# Reading a nanobody interface, one edit at a time

The target is a dinitrogenase iron-molybdenum cofactor biosynthesis domain-containing protein, or possibly one domain of it. The site of interest spans several strands and their neighboring loops.

Target sequence: MKIAVASEKNDIKAEIYPTAGRAPYYLIFEDKKLIKSIKNPFAIGGGGAGYGVIQMLSNENVDLVISGNFGPNMITVLKEKEMKYTIIDYTAKSRSRSKAIA

The binder is a 125-residue nanobody with three variable loops, CDR1 to CDR3. Residues are numbered sequentially along each chain, not by an antibody scheme.

Starting nanobody: QVQLVESGGGSVQAGGSLRLSCAASGQTSNILIMGWFRQAPGKEREGVAALLAEVGLTYYADSVKGRFTVSLDNAKNTVYLQMNSLKPEDTALYYCAALVILDFSSGGLELYLYWGQGTQVTVSA

Predicted structure:
Amino acid sequence: MKIAVASEKNDIKAEIYPTAGRAPYYLIFEDKKLIKSIKNPFAIGGGGAGYGVIQMLSNENVDLVISGNFGPNMITVLKEKEMKYTIIDYTAKSRSRSKAIA
Amino acid sequence: QVQLVESGGGSVQAGGSLRLSCAASGQTSNILIMGWFRQAPGKEREGVAALLAEVGLTYYADSVKGRFTVSLDNAKNTVYLQMNSLKPEDTALYYCAALVILDFSSGGLELYLYWGQGTQVTVSA
């Protein structure tokens, strides 16, 4: 299982980045080990960053994306691509089980 | 199944410190993330701090950065929240949470979020 984490820095001691589309780095883990670090080419620039990030992570065969948050358009694309995701800065008025959907 | 038990809540004056603990028990080997949420009366529950288990990456809400520190004792499956320089606005019910990876032989990855019962933190002026 490959897990991509939105990160402020190219460092496993960094903080998880609050918004997935503009994260400076993505750290990719397999079997609890860092296997790759990607400087996000979509962190700077115009629209479509969320889609670009998801396509990039899909090409890396990422199964799960972790970030502080995801925008609603980005969540739509994650679901369309069947890429699972986890929101760390989750706020909910009612408890709901987050299914990272196959 | 995972059970979470918080402790360490209480009352403290502004500027004081508290340390919350959350012990996880049961099938703890698949815990991906452990963290803390809080809810003040009349407000939505919000994330406070979290840690990606066995990897070390952390998350902090802007309102607590520099004051709160999350840490994990892997041997005890216990996450801590060190809260320094407490303010009255930190008054809330604090919940421990654990995000667990479930294995399915049918080829799907599923995540399950377990919650503790909460521990009250009260900060007086």

Every structure and binding effect here is computed, not measured. Each design is made from, and compared with, the best one so far, called the reference.

## Design 1: Y59R

Following Y59R, how does the binder compare with the reference? It is predicted to bind worse.

In the binder's CDR2, Tyr59 lies against the target's Ile16, Gly68 and Ile88 and hydrogen-bonds to Asp89. Arginine could in principle pair with that aspartate, yet it yields no reliable pose. A flexible, charged chain probably cannot replace the ring's packing.

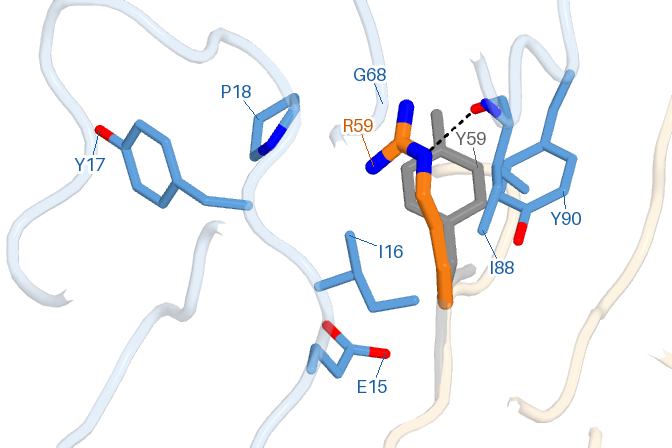
Y59R near target Ile16, Gly68 and Ile88, with the old side chain gray, the new one orange and target residues blue. Dashes in these pictures mark polar contacts in a single prediction; some don't hold up in repeat predictions, and the text doesn't count them.

## Design 2: L52E

Is the L52E variant a tighter or a looser binder than the reference? Much looser, by prediction.

Leu52 in CDR2 only grazes the target's Val5 and Ile66, but with glutamate the binder cannot be placed with confidence. Even a light contact may be a costly place for a charge when the neighbors are nonpolar.

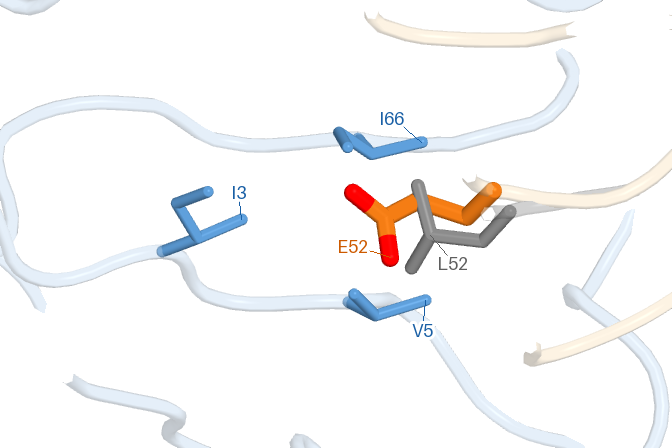
L52E beside target Ile3, Val5 and Ile66.

## Design 3: E54F

Does E54F damage the interface? No, it is predicted to benefit binding, and this design becomes the reference.

Glu54 in CDR2 forms a salt bridge with the target's Lys32. Phenylalanine gives that up but still rests against the lysine and also reaches Ile3 and Phe29. Nearby, binder Gly56 and Thr58 gain backbone hydrogen bonds to target Ile12 and Ala14, respectively. Covering nonpolar surface seems to be worth more here than the charge pair.

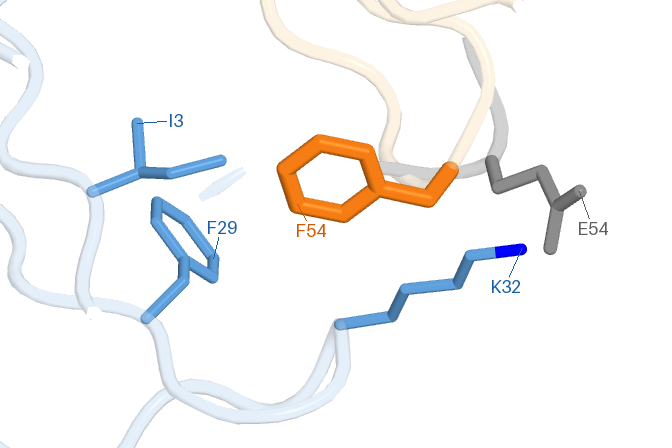
E54F with target Ile3, Phe29 and Lys32.

## Design 4: T58P

How does binding compare after T58P? It is expected to be comparable, so the reference stays.

The backbone of Thr58 in CDR2 hydrogen-bonds to the target's Ala14 and Ile16. Proline, which has no amide hydrogen, keeps only the Ile16 bond and leans on Glu15. Binder Val55 and Tyr59 gain packing, while Leu57 loses target Phe29 and the loop loses its backbone bonds to Ile12. Gains and losses appear to cancel.

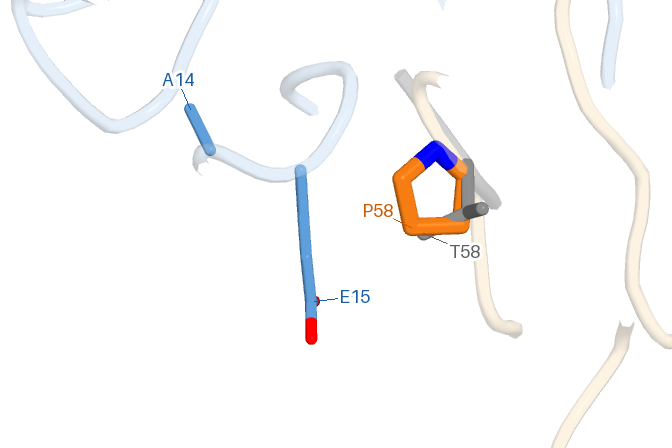
T58P next to target Ala14 and Glu15.

## Design 5: L57R

Does L57R make a tighter or a looser binder? The prediction is far looser.

Leu57 in CDR2 sits in a pocket lined by the target's Val5, Ile12, Ala14, Leu27 and Phe29. With arginine, no dependable pose emerges. Its charged tip would likely have to give up water in a hydrophobic space that offers little in return.

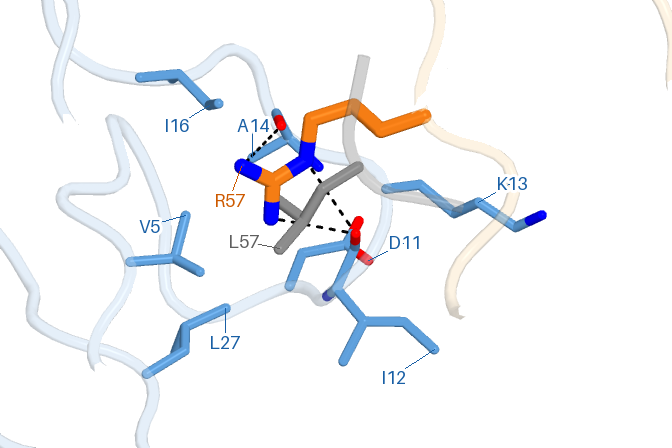
L57R among target Val5, Ile12, Ala14, Ile16 and Leu27.

## Design 6: I33V + F54I

Would I33V + F54I harm the interface? Yes, predicted binding suffers badly.

Ile33 in CDR1 contacts the target's Ile66 and Ile88, while Phe54 in CDR2 covers Ile3, Phe29 and Lys32. Both replacements are hydrophobic but smaller, and the modelled pose becomes uncertain. They may leave gaps, though the pair does not reveal which edit matters.

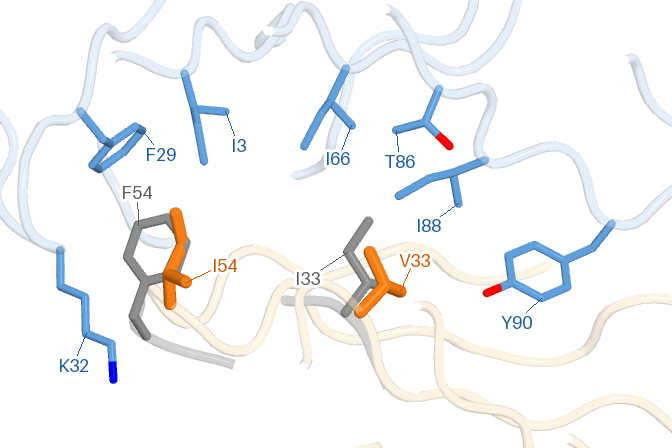
I33V + F54I with target Ile3, Phe29, Lys32, Ile66 and Ile88.

## Design 7: Y59V + L111K

With Y59V + L111K, how does the binder measure up? It is predicted to bind far worse than the reference.

At CDR2 position 59, valine touches the target's Tyr90 but loses tyrosine's packing on Ile88 and hydrogen bond to Asp89. In CDR3, Lys111 trades leucine's contact with target Leu64 for a hydrogen bond to the Tyr85 backbone. Losing the tyrosine is a plausible cause, given design 1, but the lysine may contribute.

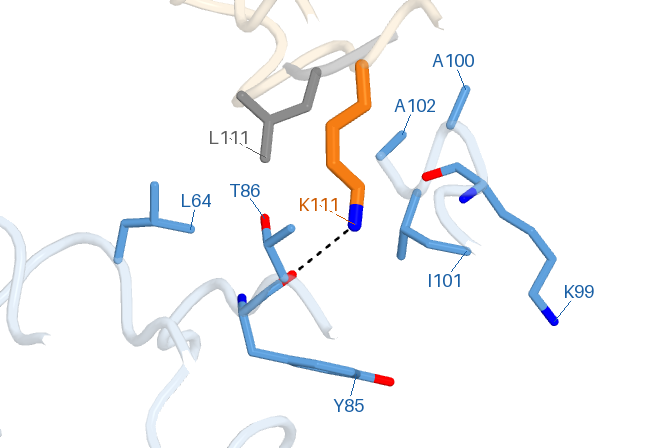
L111K near target Leu64, Tyr85 and Thr86.

## Design 8: L57M + V100P

Relative to the reference, is L57M + V100P tighter or looser? It is modelled as tighter and becomes the reference, carrying both edits forward.

Met57 in CDR2 keeps most of leucine's pocket contacts and reaches the target's Ser7 and Ile16, though no longer Ala14. The pose shifts, settling binder Leu52 against target Ile16 and Ile66 while some CDR2 backbone bonds lapse. Flexible methionine may fit the pocket better. Position 100 in CDR3 makes no lasting target contact before or after, but proline could shape that loop, so neither edit can claim the gain alone.

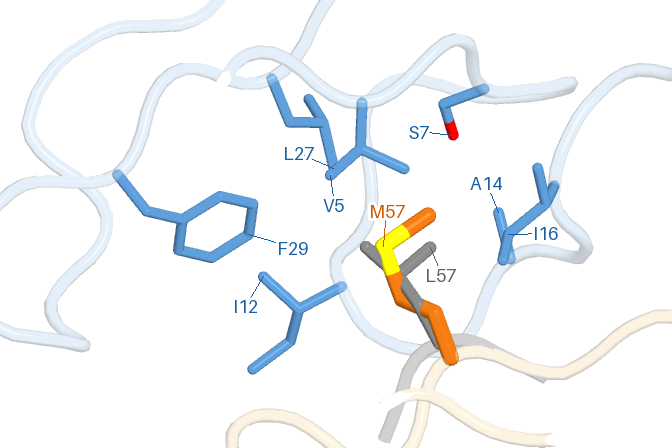
L57M surrounded by target Val5, Ser7, Ile12, Ile16, Leu27 and Phe29.

## Design 9: G108L

Is the interface hurt by G108L? No, predicted binding holds about level, and the reference stays.

Gly108 in CDR3 just brushes the target's Tyr85, and leucine does no more. An added hydrophobic side chain presumably offers little unless it has something to pack into.

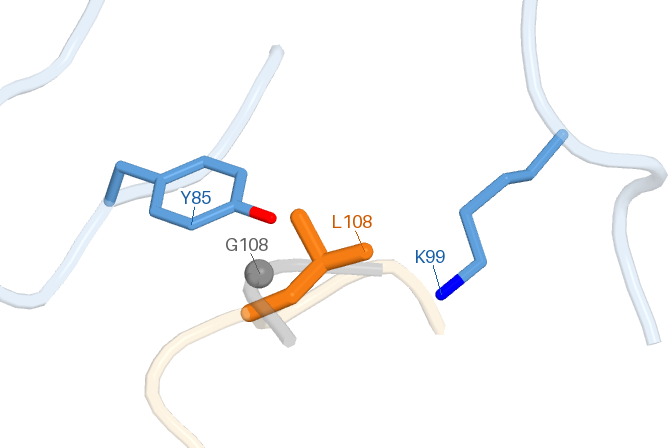
G108L near target Tyr85.

## Design 10: F104L

Where does F104L leave the binder? Its computed binding is comparable, and the reference is unchanged.

Phe104 in CDR3 rests on the target's Lys84, whereas leucine rests on Leu64. One modest contact replaces another, suggesting that this position does not need a ring.

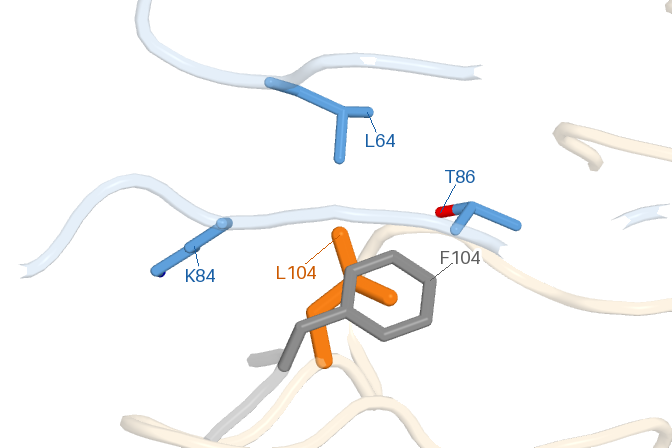
F104L with target Leu64, Lys84 and Thr86.

## Design 11: L113F

Does L113F tighten or loosen the binder's hold? It is predicted to loosen it.

Leu113 in CDR3 has no consistent target contact, and phenylalanine only skims the target's Thr86, Ile87 and Arg95. The pose shifts: CDR3 gains contacts, but binder Ala50 leaves target Ile88 and binder Tyr60 leaves target Glu15. The bulkier ring may nudge the nanobody out of a better seating.

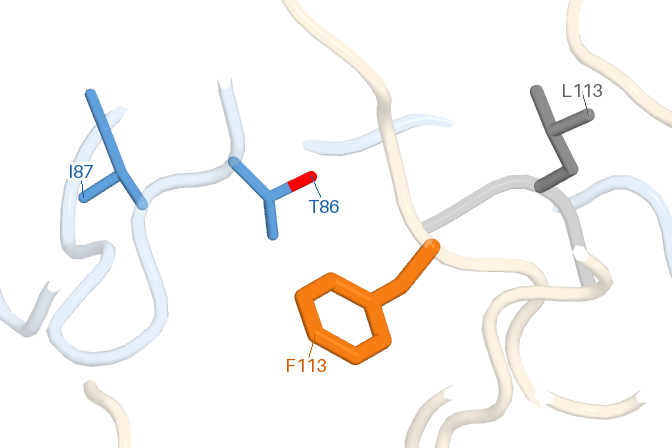
L113F near target Thr86 and Ile87, with the old binder laid onto the new pose.

## Design 12: D103S

Does D103S weaken the interface? No, binding is expected to hold about steady, and the reference remains.

Serine removes the salt bridge between Asp103 in CDR3 and the target's Lys84. Elsewhere, binder Lys65 pairs with target Glu15, and some new packing appears. Either these compensate or the original bridge contributes little.

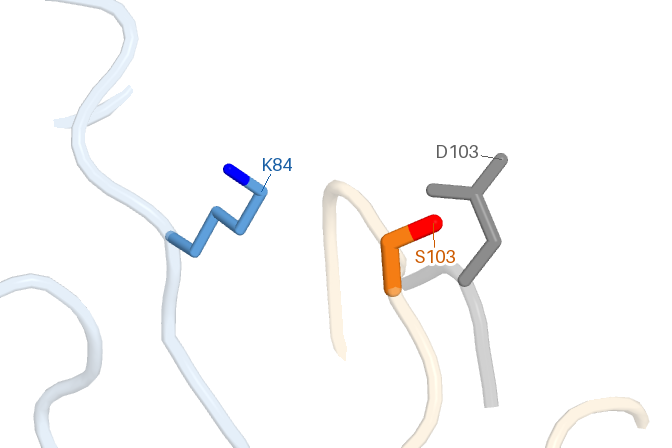
D103S beside target Lys84.

## Design 13: M57K

Following M57K, how does the binder fare against the reference? Its predicted binding is far worse.

Lys57 still enters the pocket that CDR2 fills, hydrogen-bonding to the target's Ser7 and the backbone of Asp11 and Ala14. However, it loses methionine's contacts with Leu27 and Phe29. Those bonds probably cannot repay the lost packing and the cost of burying a charge, which would also fit the arginine result.

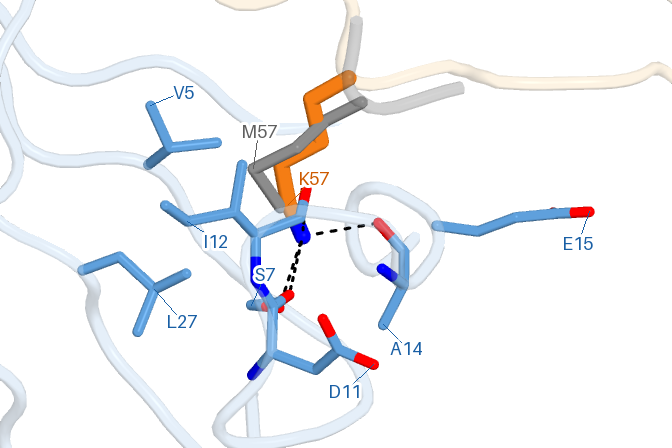
M57K among target Val5, Ser7, Asp11, Ile12, Ala14 and Leu27.

## Design 14: E110D

Is the E110D variant tighter or looser? Neither; predicted affinity roughly matches the reference, which stays.

Glu110 in CDR3 makes a backbone hydrogen bond to the target's Tyr90. The shorter aspartate keeps the charge but has no persistent contact, so that bond seems dispensable.

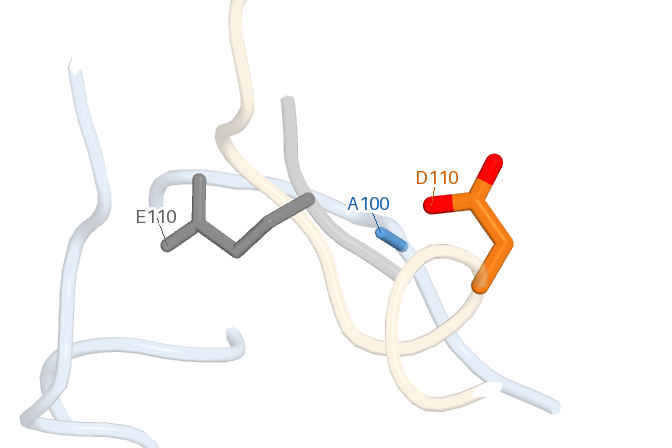
E110D and target Ala100, with the old binder laid onto the new pose.

## Design 15: V55M + Y112N

Do the edits V55M + Y112N damage the interface? Yes, binding is expected to suffer greatly.

Val55 in CDR2 touches the target's Ile12 and Phe29, while methionine keeps only Phe29. In CDR3, asparagine loses Tyr112's packing on target Tyr90. The pose also moves, and binder Phe54 parts from target Phe29. Nonpolar contact shrinks in both loops, so either edit could be responsible.

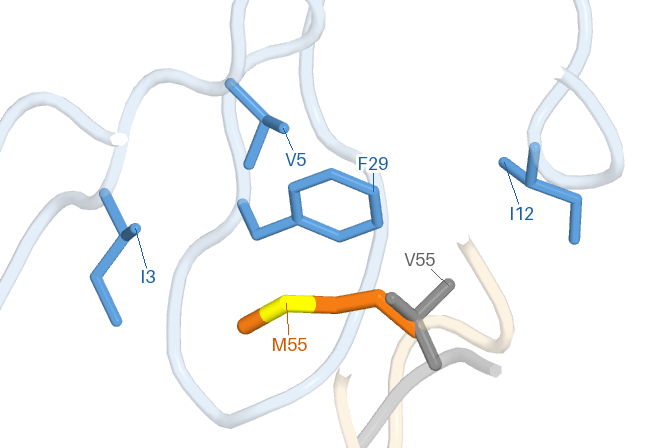
V55M with target Ile3, Val5, Ile12 and Phe29.

## Design 16: T58P

How does T58P compare when made on the current reference? It is predicted to bind better and becomes the reference.

As in design 4, Pro58 in CDR2 packs against the target's Glu15 and keeps the backbone bond to Ile16. This time, threonine's bond to Ala14 is already gone, so proline may have less to sacrifice. In CDR3, Ser105 also gains contact with target Lys84 and Tyr85, and Leu109 with Tyr90. An edit's value can depend on the edits before it.

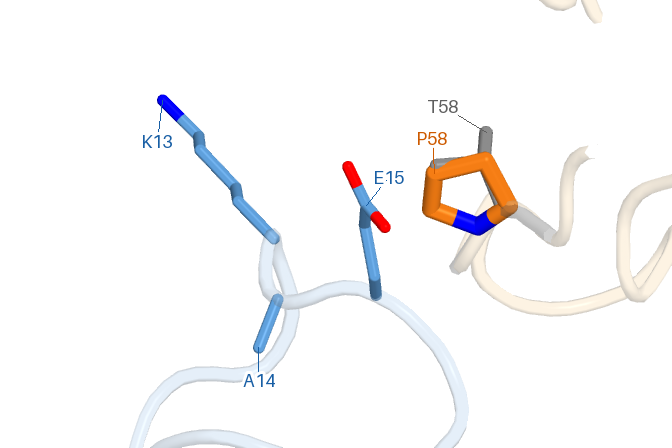
T58P alongside target Lys13, Ala14 and Glu15.

## Design 17: S106A

Does S106A give a tighter or a looser binder? Neither; modelled affinity is about the same, and the reference is kept.

Ser106 in CDR3 shares a backbone hydrogen bond with the target's Tyr85. Alanine only glances off Tyr85 and Tyr90, suggesting that neither the bond nor the hydroxyl is essential.

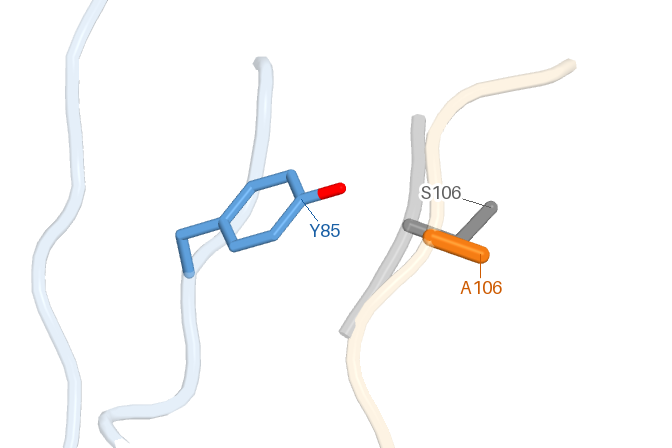
S106A next to target Tyr85.

## Design 18: L52Q

Does L52Q come at a cost to the interface? Yes, predicted binding suffers, and the reference stands.

Leu52 in CDR2 now packs against the target's Val5, Ile16 and Ile66. Glutamine meets them only lightly, and binder Met57 loses target Ile12. Since both glutamate and uncharged glutamine fare poorly, polarity itself seems unwelcome here.

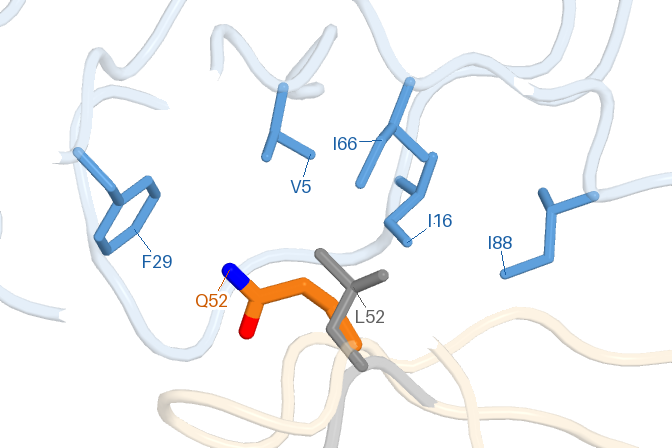
L52Q among target Val5, Ile16, Phe29 and Ile66.

## What this target wants

The best design overall is design 16, carrying E54F + L57M + T58P + V100P. It is predicted to bind far better than the start, with a confidently modelled interface.

Final nanobody: QVQLVESGGGSVQAGGSLRLSCAASGQTSNILIMGWFRQAPGKEREGVAALLAFVGMPYYADSVKGRFTVSLDNAKNTVYLQMNSLKPEDTALYYCAALPILDFSSGGLELYLYWGQGTQVTVSA

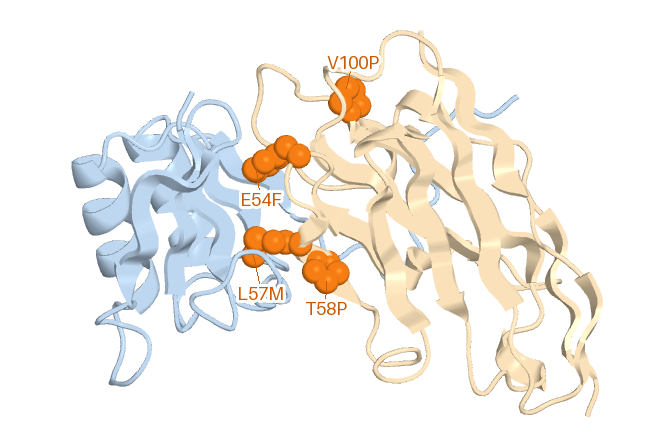
The final complex, with the target pale blue, the binder pale orange and side chains that differ from the start as orange spheres.

The predictions favor a hydrophobic CDR2 as the core of the interface. On the binder, that means leucine at 52 against target Val5, Ile16 and Ile66; phenylalanine at 54 over Ile3, Phe29 and Lys32; and an uncharged, nonpolar chain such as methionine at 57, reaching Leu27 and Phe29. Tyrosine at 59 supplies both packing and a hydrogen bond to target Asp89. Proline at 58 is favored once L57M + V100P is in place.

CDR3 appears more forgiving, with the edits tried at 103, 104, 106, 108 and 110 changing little, although phenylalanine at 113 is disfavored. Binder Ile33, Val55, Leu111 and Tyr112 are prudent to keep, but were changed only in pairs. Above all, the predictions argue against polar residues at 52, positive charges at 57 or 59, and trading snug nonpolar packing for extra hydrogen bonds.